The target was an LLM class flavin-dependent oxidoreductase from Nocardia.

Target sequence: MHALGWMDPSSPTPEWDAAQVRRVARRLGYPLIWADPSSVLGLAEQVEASGADAVILPSSAHVDAITLDRLLAVVDVECAAPRVSFARWTLFGGLHR

Starting binder sequence: MRVRTRARVSPGELYLSVTAEHDGERTTANAVVTPRGVAVMADFDSDEVEEEVIERIAEAARPVVRRFLRREGLPDYAQMVLDAIRDILSR

This is the structural model for those sequences.
């Protein structure tokens, strides 16, 4: 069980953003691993490859809406400031064992 | 404590928002319910939401969720929806 930290590489406040992500990871009890901004894989692909249980962002502005939607199919997304939590979809019926 | 429920229903979709104000702090749970499942989102004024607030929000959501599921001809998935709400508010 771990979370991937992510921030927009162009952030003007990268040290502050990283500190906020670490704070939320600690609060929620996630071991934190940072997604690789230089990877050929996008964030959603890195999440799927690593088996992460959550993504932690400084705020929702650090991902676009399409990426957020893709993430919520498989992981929770946690934002630090303002503090907002998004739970992944829980499916009714047709559940796999 | 004050609890306000807002709902928007369309074919196959319920948007539900429940907001509680308790001791000057606001807590909001939002849920989207469809025949396929539920997704929830929460906004917090504080680091920790009291259990009393969580349960009041869940109880306010219950009748709205059950009515929608019945109208759509779906099984009674209300407990799964309420559990998702409780879970996100406990984070």
């Amino acid at each position: 069980m771990h979370a991937l930290g992510w921030m927009d590489p162009s952030s003007p406040t990268p040290e502050w953003d990283a500190a906020q992500v670490r704070r939320v990871a600690r609060r929620l009890g996630y071991p934190l691993i940072w997604a690789d901004p230089s990877s050929v894989l996008g964030l959603a692909e890195q999440v799927e490859a690593s088996g992460a249980d959550a993504v932690i962002l400084p705020s929702s502005a650090h991902v676009d809406a399409i990426t957020l939607d893709r993430l919520l199919a498989v992981v929770d997304v946690e934002c630090a400031a303002p503090r907002v939590s998004f739970a992944r979809w829980t499916l009714f019926g047709g559940l796999h064992r | 404590m004050r609890v306000r429920t807002r709902a928007r229903v369309s074919p196959g979709e319920l948007y539900l928002s429940v907001t509680a104000e308790h001791d000057g702090e606001r807590t909001t749970a939002n849920a989207v319910v469809t025949p396929r499942g539920v997704a929830v989102m929460a906004d917090f004024d504080s680091d920790e939401v009291e259990e009393e607030v969580i349960e009041r929000i869940a109880e306010a959501a219950r009748p709205v969720v059950r009515r929608f599921l019945r109208r759509e001809g779906l099984p009674d998935y209300a407990q799964m929806v309420l559990d998702a709400i409780r879970d996100i508010l406990s984070r």

All structures and outcomes below were predicted by computation, and none was checked by measurement.

## Step 1: position 42

The first replacement was alanine 42 to glutamine, in the binder's fourth strand, where Ala42 hydrogen-bonded backbone to backbone with target Ser85. It was predicted to worsen binding greatly, so the starting design remained the reference, the best design so far. The variant could not be placed on the target with confidence. Possibly the longer side chain did not fit where the two backbones met.

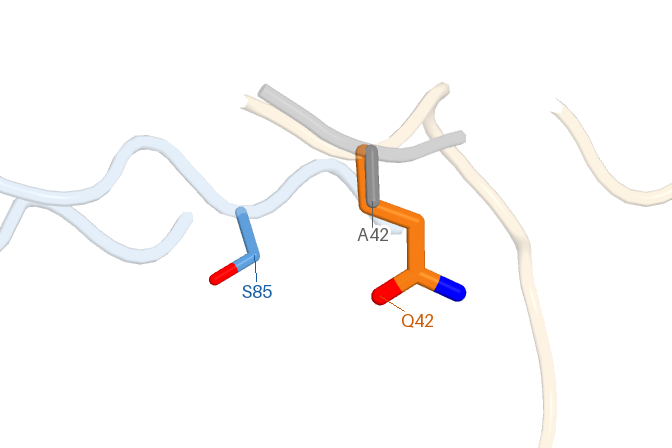
Alanine 42 to glutamine, laid onto the earlier design's pose beside target Ser85, with the old side chain gray, the new one orange and the target blue. Dashes in these pictures mark polar contacts in a single prediction; the text counts only contacts that most of the models share.

## Step 2: position 80

Methionine 80 to glutamate put a charge into the binder's second helix, where Met80 rested against target Phe92. Relative to the reference, the modelled interaction was neither stronger nor weaker, and methionine stayed. Glu80 still touched Phe92 and hydrogen-bonded to the backbone of target Gly93, while binder Tyr77 lost its own bond there. Binder Thr34 also came against target Trp89. The gains and the loss may have cancelled.

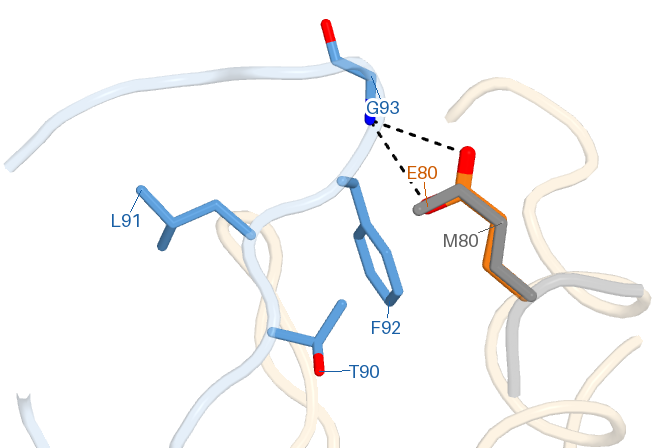
Methionine 80 to glutamate, with target Thr90, Leu91, Phe92 and Gly93.

## Step 3: position 80 again

Methionine 80 to glutamine placed a neutral amide at the same contact with target Phe92. The predicted effect on binding was neutral, and the replacement was not kept. Gln80 stayed against the ring, although binder Tyr77 again lost its bond to target Gly93. Methionine, glutamate and glutamine share a short hydrocarbon stem, which may have been all this contact needed.

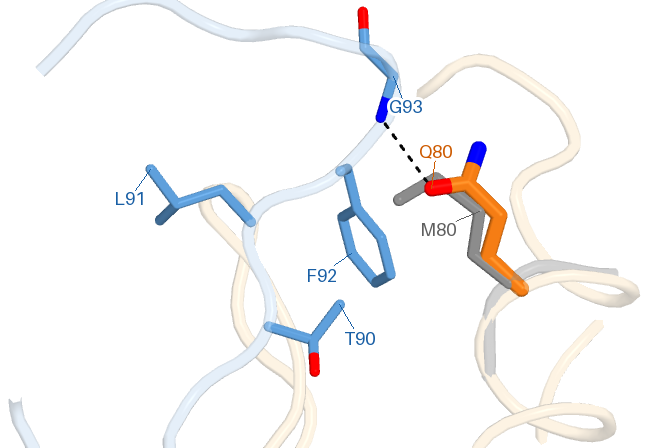
Methionine 80 to glutamine, with target Thr90, Leu91, Phe92 and Gly93.

## Step 4: position 88

Isoleucine 88 to methionine changed a residue of the binder's second helix that lay across target Ser85, Phe86 and Ala87. It was likely a large setback, and the reference stood. No reliable bound arrangement emerged. The compact, branched isoleucine may have fitted the target strand in a way that a longer, flexible chain could not.

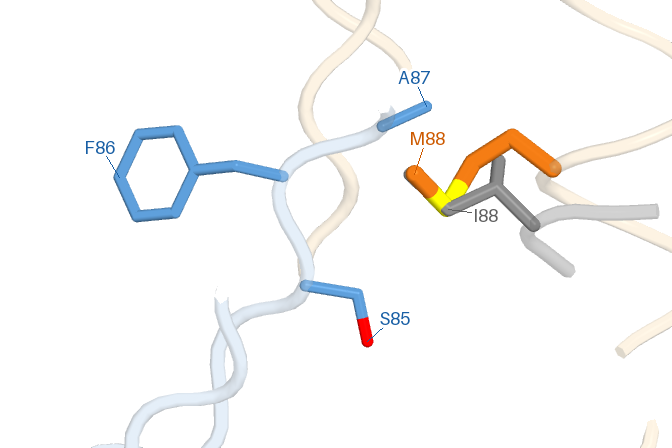
Isoleucine 88 to methionine, with target Ser85, Phe86 and Ala87.

## Step 5: position 43

Next came aspartate 43 to serine, in the binder's fourth strand, where Asp43 only grazed target Arg83 and Val84. This improved predicted binding, and the variant became the reference. Ser43 touched the same residues just as lightly, and binder Tyr77 lost its bond to target Gly93, so the contacts did not explain the gain. One possibility was that a carboxylate at the edge of the interface had been giving up water without finding a good partner.

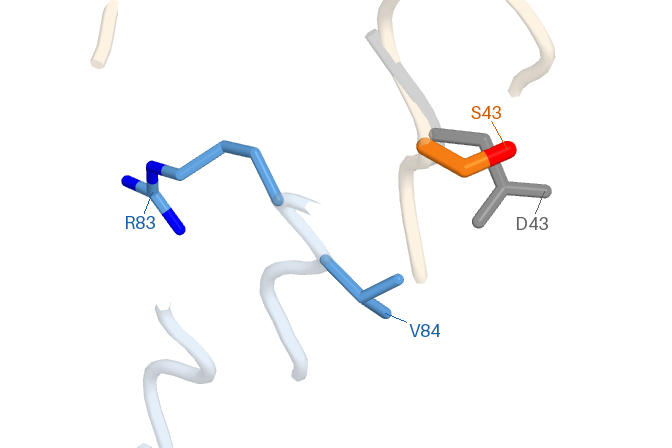
Aspartate 43 to serine, with target Arg83 and Val84.

## Step 6: position 29

Alanine 29 to valine enlarged a residue in the binder's third strand that had no lasting contact with the target. Against the reference, now carrying Ser43, the computed interaction was about as strong, and alanine stayed. Val29 did not engage the target either, which probably explained why the added bulk mattered little.

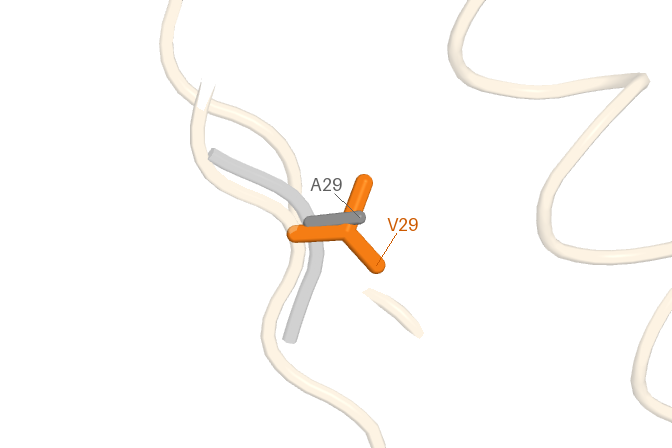
Alanine 29 to valine, with no target residue near enough to be drawn.

## Step 7: position 88 again

Isoleucine 88 to methionine was repeated with Ser43 present, binder Ile88 still covering target Ser85, Phe86 and Ala87. The predicted effect was strongly unfavorable for binding, and isoleucine was retained. This time Met88 was modelled against the same residues, so no missing contact accounted for the drop. Both attempts suggested that shape or rigidity mattered here beyond hydrophobicity alone.

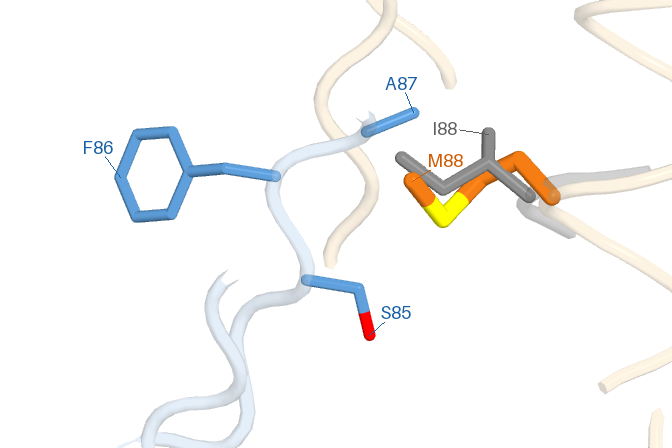
Isoleucine 88 to methionine, beside target Ser85, Phe86 and Ala87.

## Step 8: position 77

Tyrosine 77 to phenylalanine removed the hydroxyl from a binder loop residue that leaned on target Phe92. It was likely a wash and was not carried forward. Phe77 preserved the aromatic contact, while farther away binder Arg91 lost its hydrogen bond to target Ser85. The hydroxyl seemed dispensable, perhaps because its bond to target Gly93 was already absent from the reference.

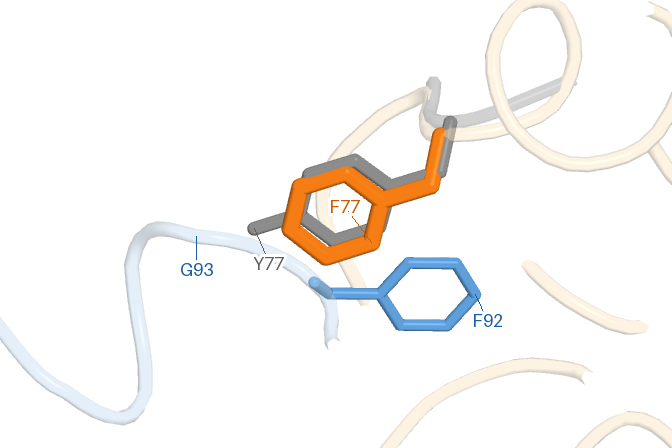
Tyrosine 77 to phenylalanine, with target Phe92 and Gly93.

## Step 9: position 91

Arginine 91 to histidine altered the binder's C-terminal residue. Arg91 had lain against target Asp76, formed salt bridges with it and Glu78, and hydrogen-bonded to target Ser85. The replacement worsened predicted binding and was dropped. His91 only brushed target Leu28, Glu78 and Ser85. Shorter and mostly uncharged at neutral pH, histidine probably lacked both the reach and the charge for this acidic patch.

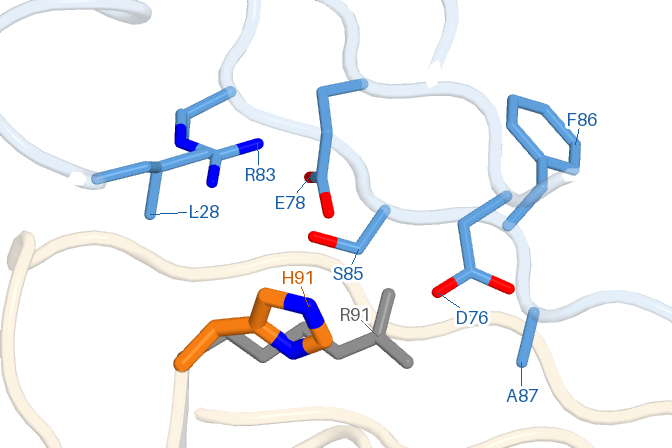
Arginine 91 to histidine, with target residues including Leu28, Asp76, Glu78 and Ser85.

## Step 10: position 42 again

Alanine 42 to serine added a hydroxyl where the binder's backbone paired with target Ser85. Relative to the reference, the modelled interaction was weaker, so alanine stayed. Ser42 kept the pairing, but binder Arg91 lost its hydrogen bond to Ser85. That loss had been harmless in step 8, making it a doubtful explanation. Together with the glutamine result, this suggested a preference for a small, nonpolar side chain.

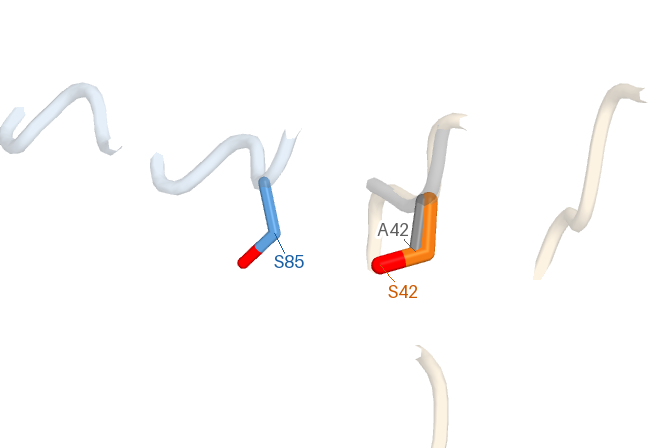
Alanine 42 to serine, with target Ser85.

## Step 11: position 40

Valine 40 to arginine put a long, charged side chain in the binder's fourth strand, where Val40 shared backbone hydrogen bonding with target Ala87. The computed effect on binding was highly unfavorable, and the reference was unchanged. Arg40 kept the pairing, pressed against Ala87, and hydrogen-bonded to target Thr90 and the backbone of target Arg88. Binder Asp47 no longer packed against target Arg27. The added contacts may have been outweighed by the cost of confining a charge and losing a residue well suited to strands.

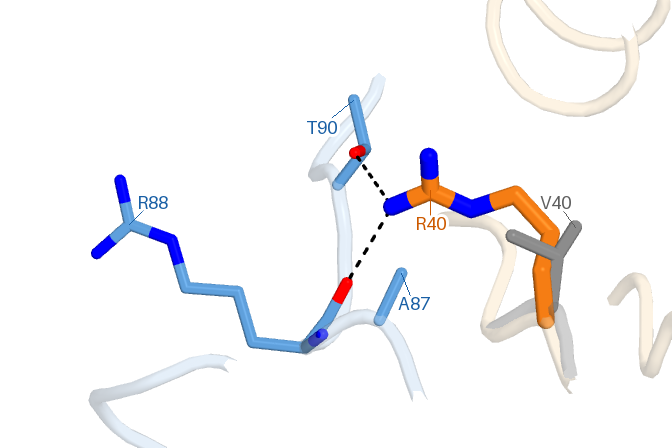
Valine 40 to arginine, with target Ala87, Arg88 and Thr90.

## Step 12: position 84

Alanine 84 to asparagine lengthened a residue in the binder's second helix that had made no consistent target contact. It was likely an improvement, and Asn84 joined Ser43 in the reference. The new amide hydrogen-bonded to target Thr90. Binder Ser46, Asp47 and Arg91 also gained backbone hydrogen bonds to target Arg83, while Arg91 lost its bond to target Ser85. Reaching the threonine plausibly helped, although the distant adjustments may have contributed.

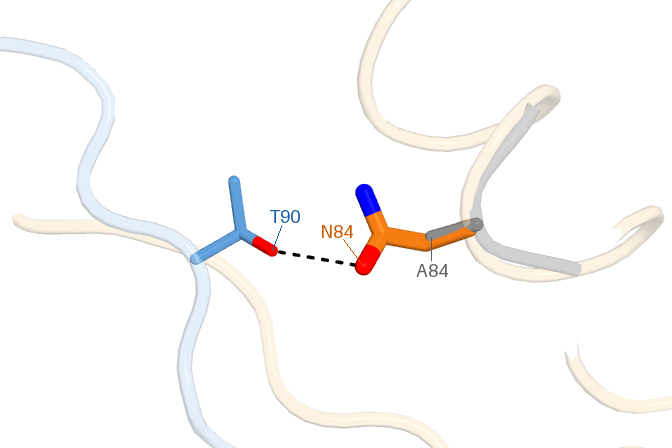
Alanine 84 to asparagine, with target Thr90.

## Step 13: position 91 again

Arginine 91 to alanine cut back the binder residue that touched target Asp76, formed salt bridges with it and Glu78, and now made a backbone hydrogen bond to target Arg83. Predicted binding worsened sharply, and arginine was kept. Ala91 had no persistent hold on the target, and binder Ser46 and Asp47 also lost their bonds to Arg83. As with histidine, the missing salt bridges were the likely cause.

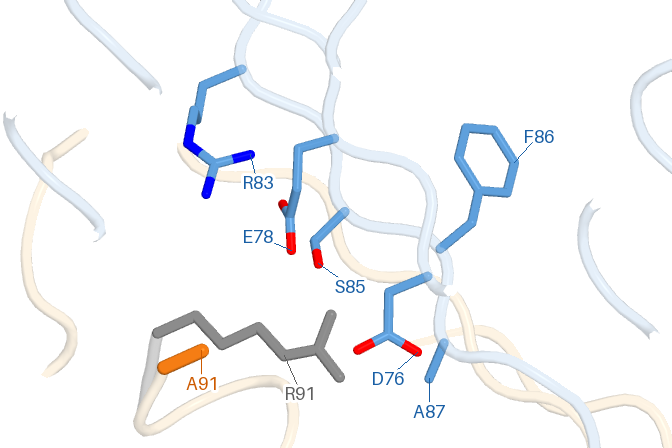
Arginine 91 to alanine, with target residues including Asp76, Glu78 and Arg83.

## Step 14: position 43 again

Serine 43 to leucine placed a hydrophobic side chain where the binder only skimmed target Arg83 and Val84. Compared with the reference, the predicted interaction was no stronger or weaker, and serine stayed. Leu43 settled against Val84 without evident benefit. Since such different residues performed alike, the gain in step 5 probably came from removing aspartate.

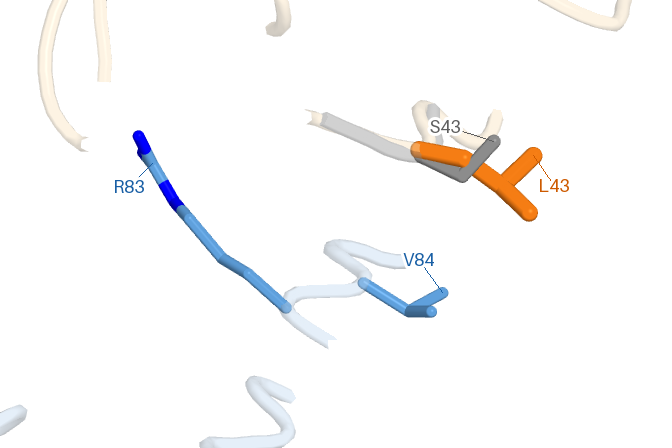
Serine 43 to leucine, with target Arg83 and Val84.

## Step 15: position 38

Valine 38 to threonine exchanged a methyl for a hydroxyl in the binder's fourth strand. Val38 had paired with the backbone of target Thr90 and touched target Phe92. The computed effect on binding was neutral, and valine remained. Thr38 did both jobs, presumably because it had nearly the same branched shape. Binder Ser46 and Asp47 lost their bonds to target Arg83, and binder Arg91 its packing against target Asp76, suggesting that these contacts were of modest value.

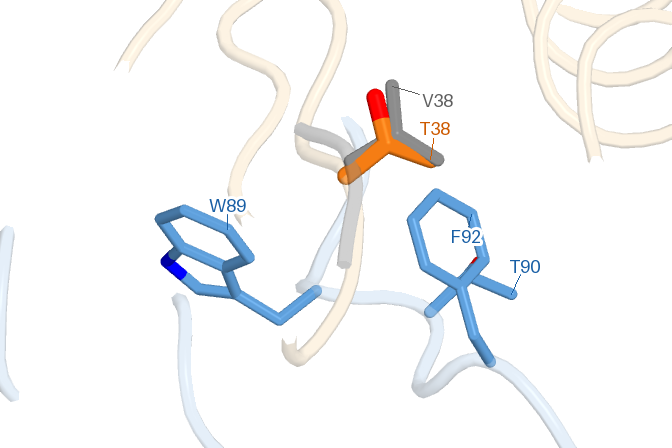
Valine 38 to threonine, with target Trp89, Thr90 and Phe92.

## Step 16: position 39

Alanine 39 to glutamine extended a residue in the binder's fourth strand that sat against target Trp89. It was likely an improvement, and the variant became the reference. Gln39 kept the tryptophan contact and added a hydrogen bond to the backbone of target Ala87. Glutamine probably suited the site because its stem could lie along the ring while its amide reached a polar partner.

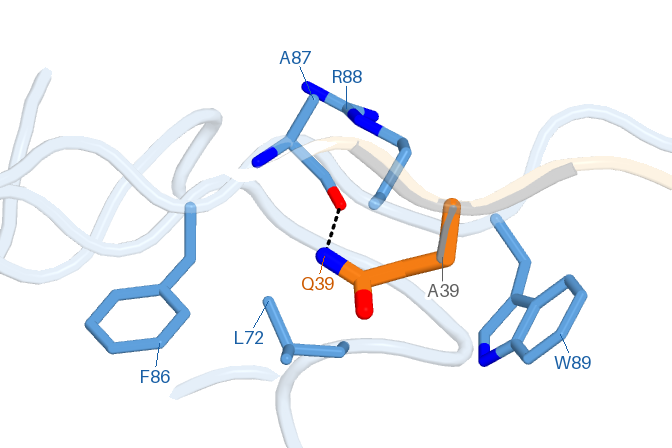
Alanine 39 to glutamine, with target Leu72, Phe86, Ala87, Arg88 and Trp89.

## The best design

The best design of the series combined aspartate 43 to serine, alanine 84 to asparagine and alanine 39 to glutamine. It was predicted to bind far better than the start, and its interface was modelled with confidence.

Final binder sequence: MRVRTRARVSPGELYLSVTAEHDGERTTANAVVTPRGVQVMASFDSDEVEEEVIERIAEAARPVVRRFLRREGLPDYAQMVLDNIRDILSR

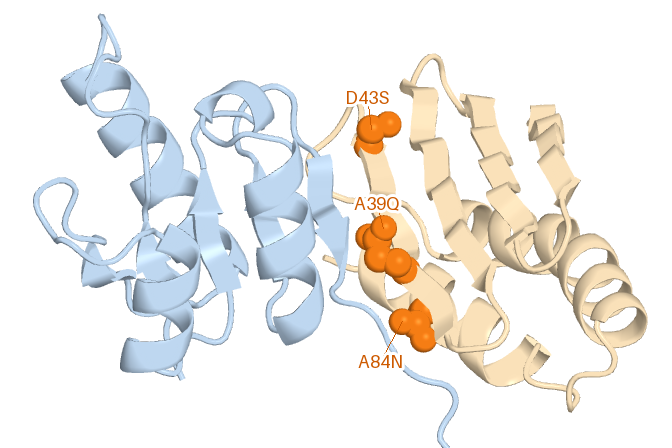
The whole final complex, with the target pale blue, the binder pale orange and the side chains that differ from the start as orange spheres.

## What the predictions favored

The predictions favored a binder strand running along the target's backbone, with binder Val38, Val40, Ala42 and Phe44 paired to target Thr90, Ala87, Ser85 and Arg83, respectively. Side chains along this strand still mattered. Binder position 38 accepted branched valine or threonine, 39 favored glutamine beside target Trp89, 40 preferred valine to arginine, and 42 did best with small alanine. Position 43 took uncharged serine or leucine about equally well.

Around that strand, binder Val33, Val38, Tyr77, Met80 and Val81 gathered on target Phe92, with phenylalanine tolerated at 77 and long polar residues at 80. The models also favored asparagine at binder position 84 to reach target Thr90, branched isoleucine at 88 over the target strand, and a long, positive arginine at 91 for target Asp76 and Glu78.

The binder changes predicted to be worth avoiding were a larger or more polar residue at 42, aspartate at 43, methionine at 88, loss of the charge and reach at 91, and arginine at 40, even though it added contacts.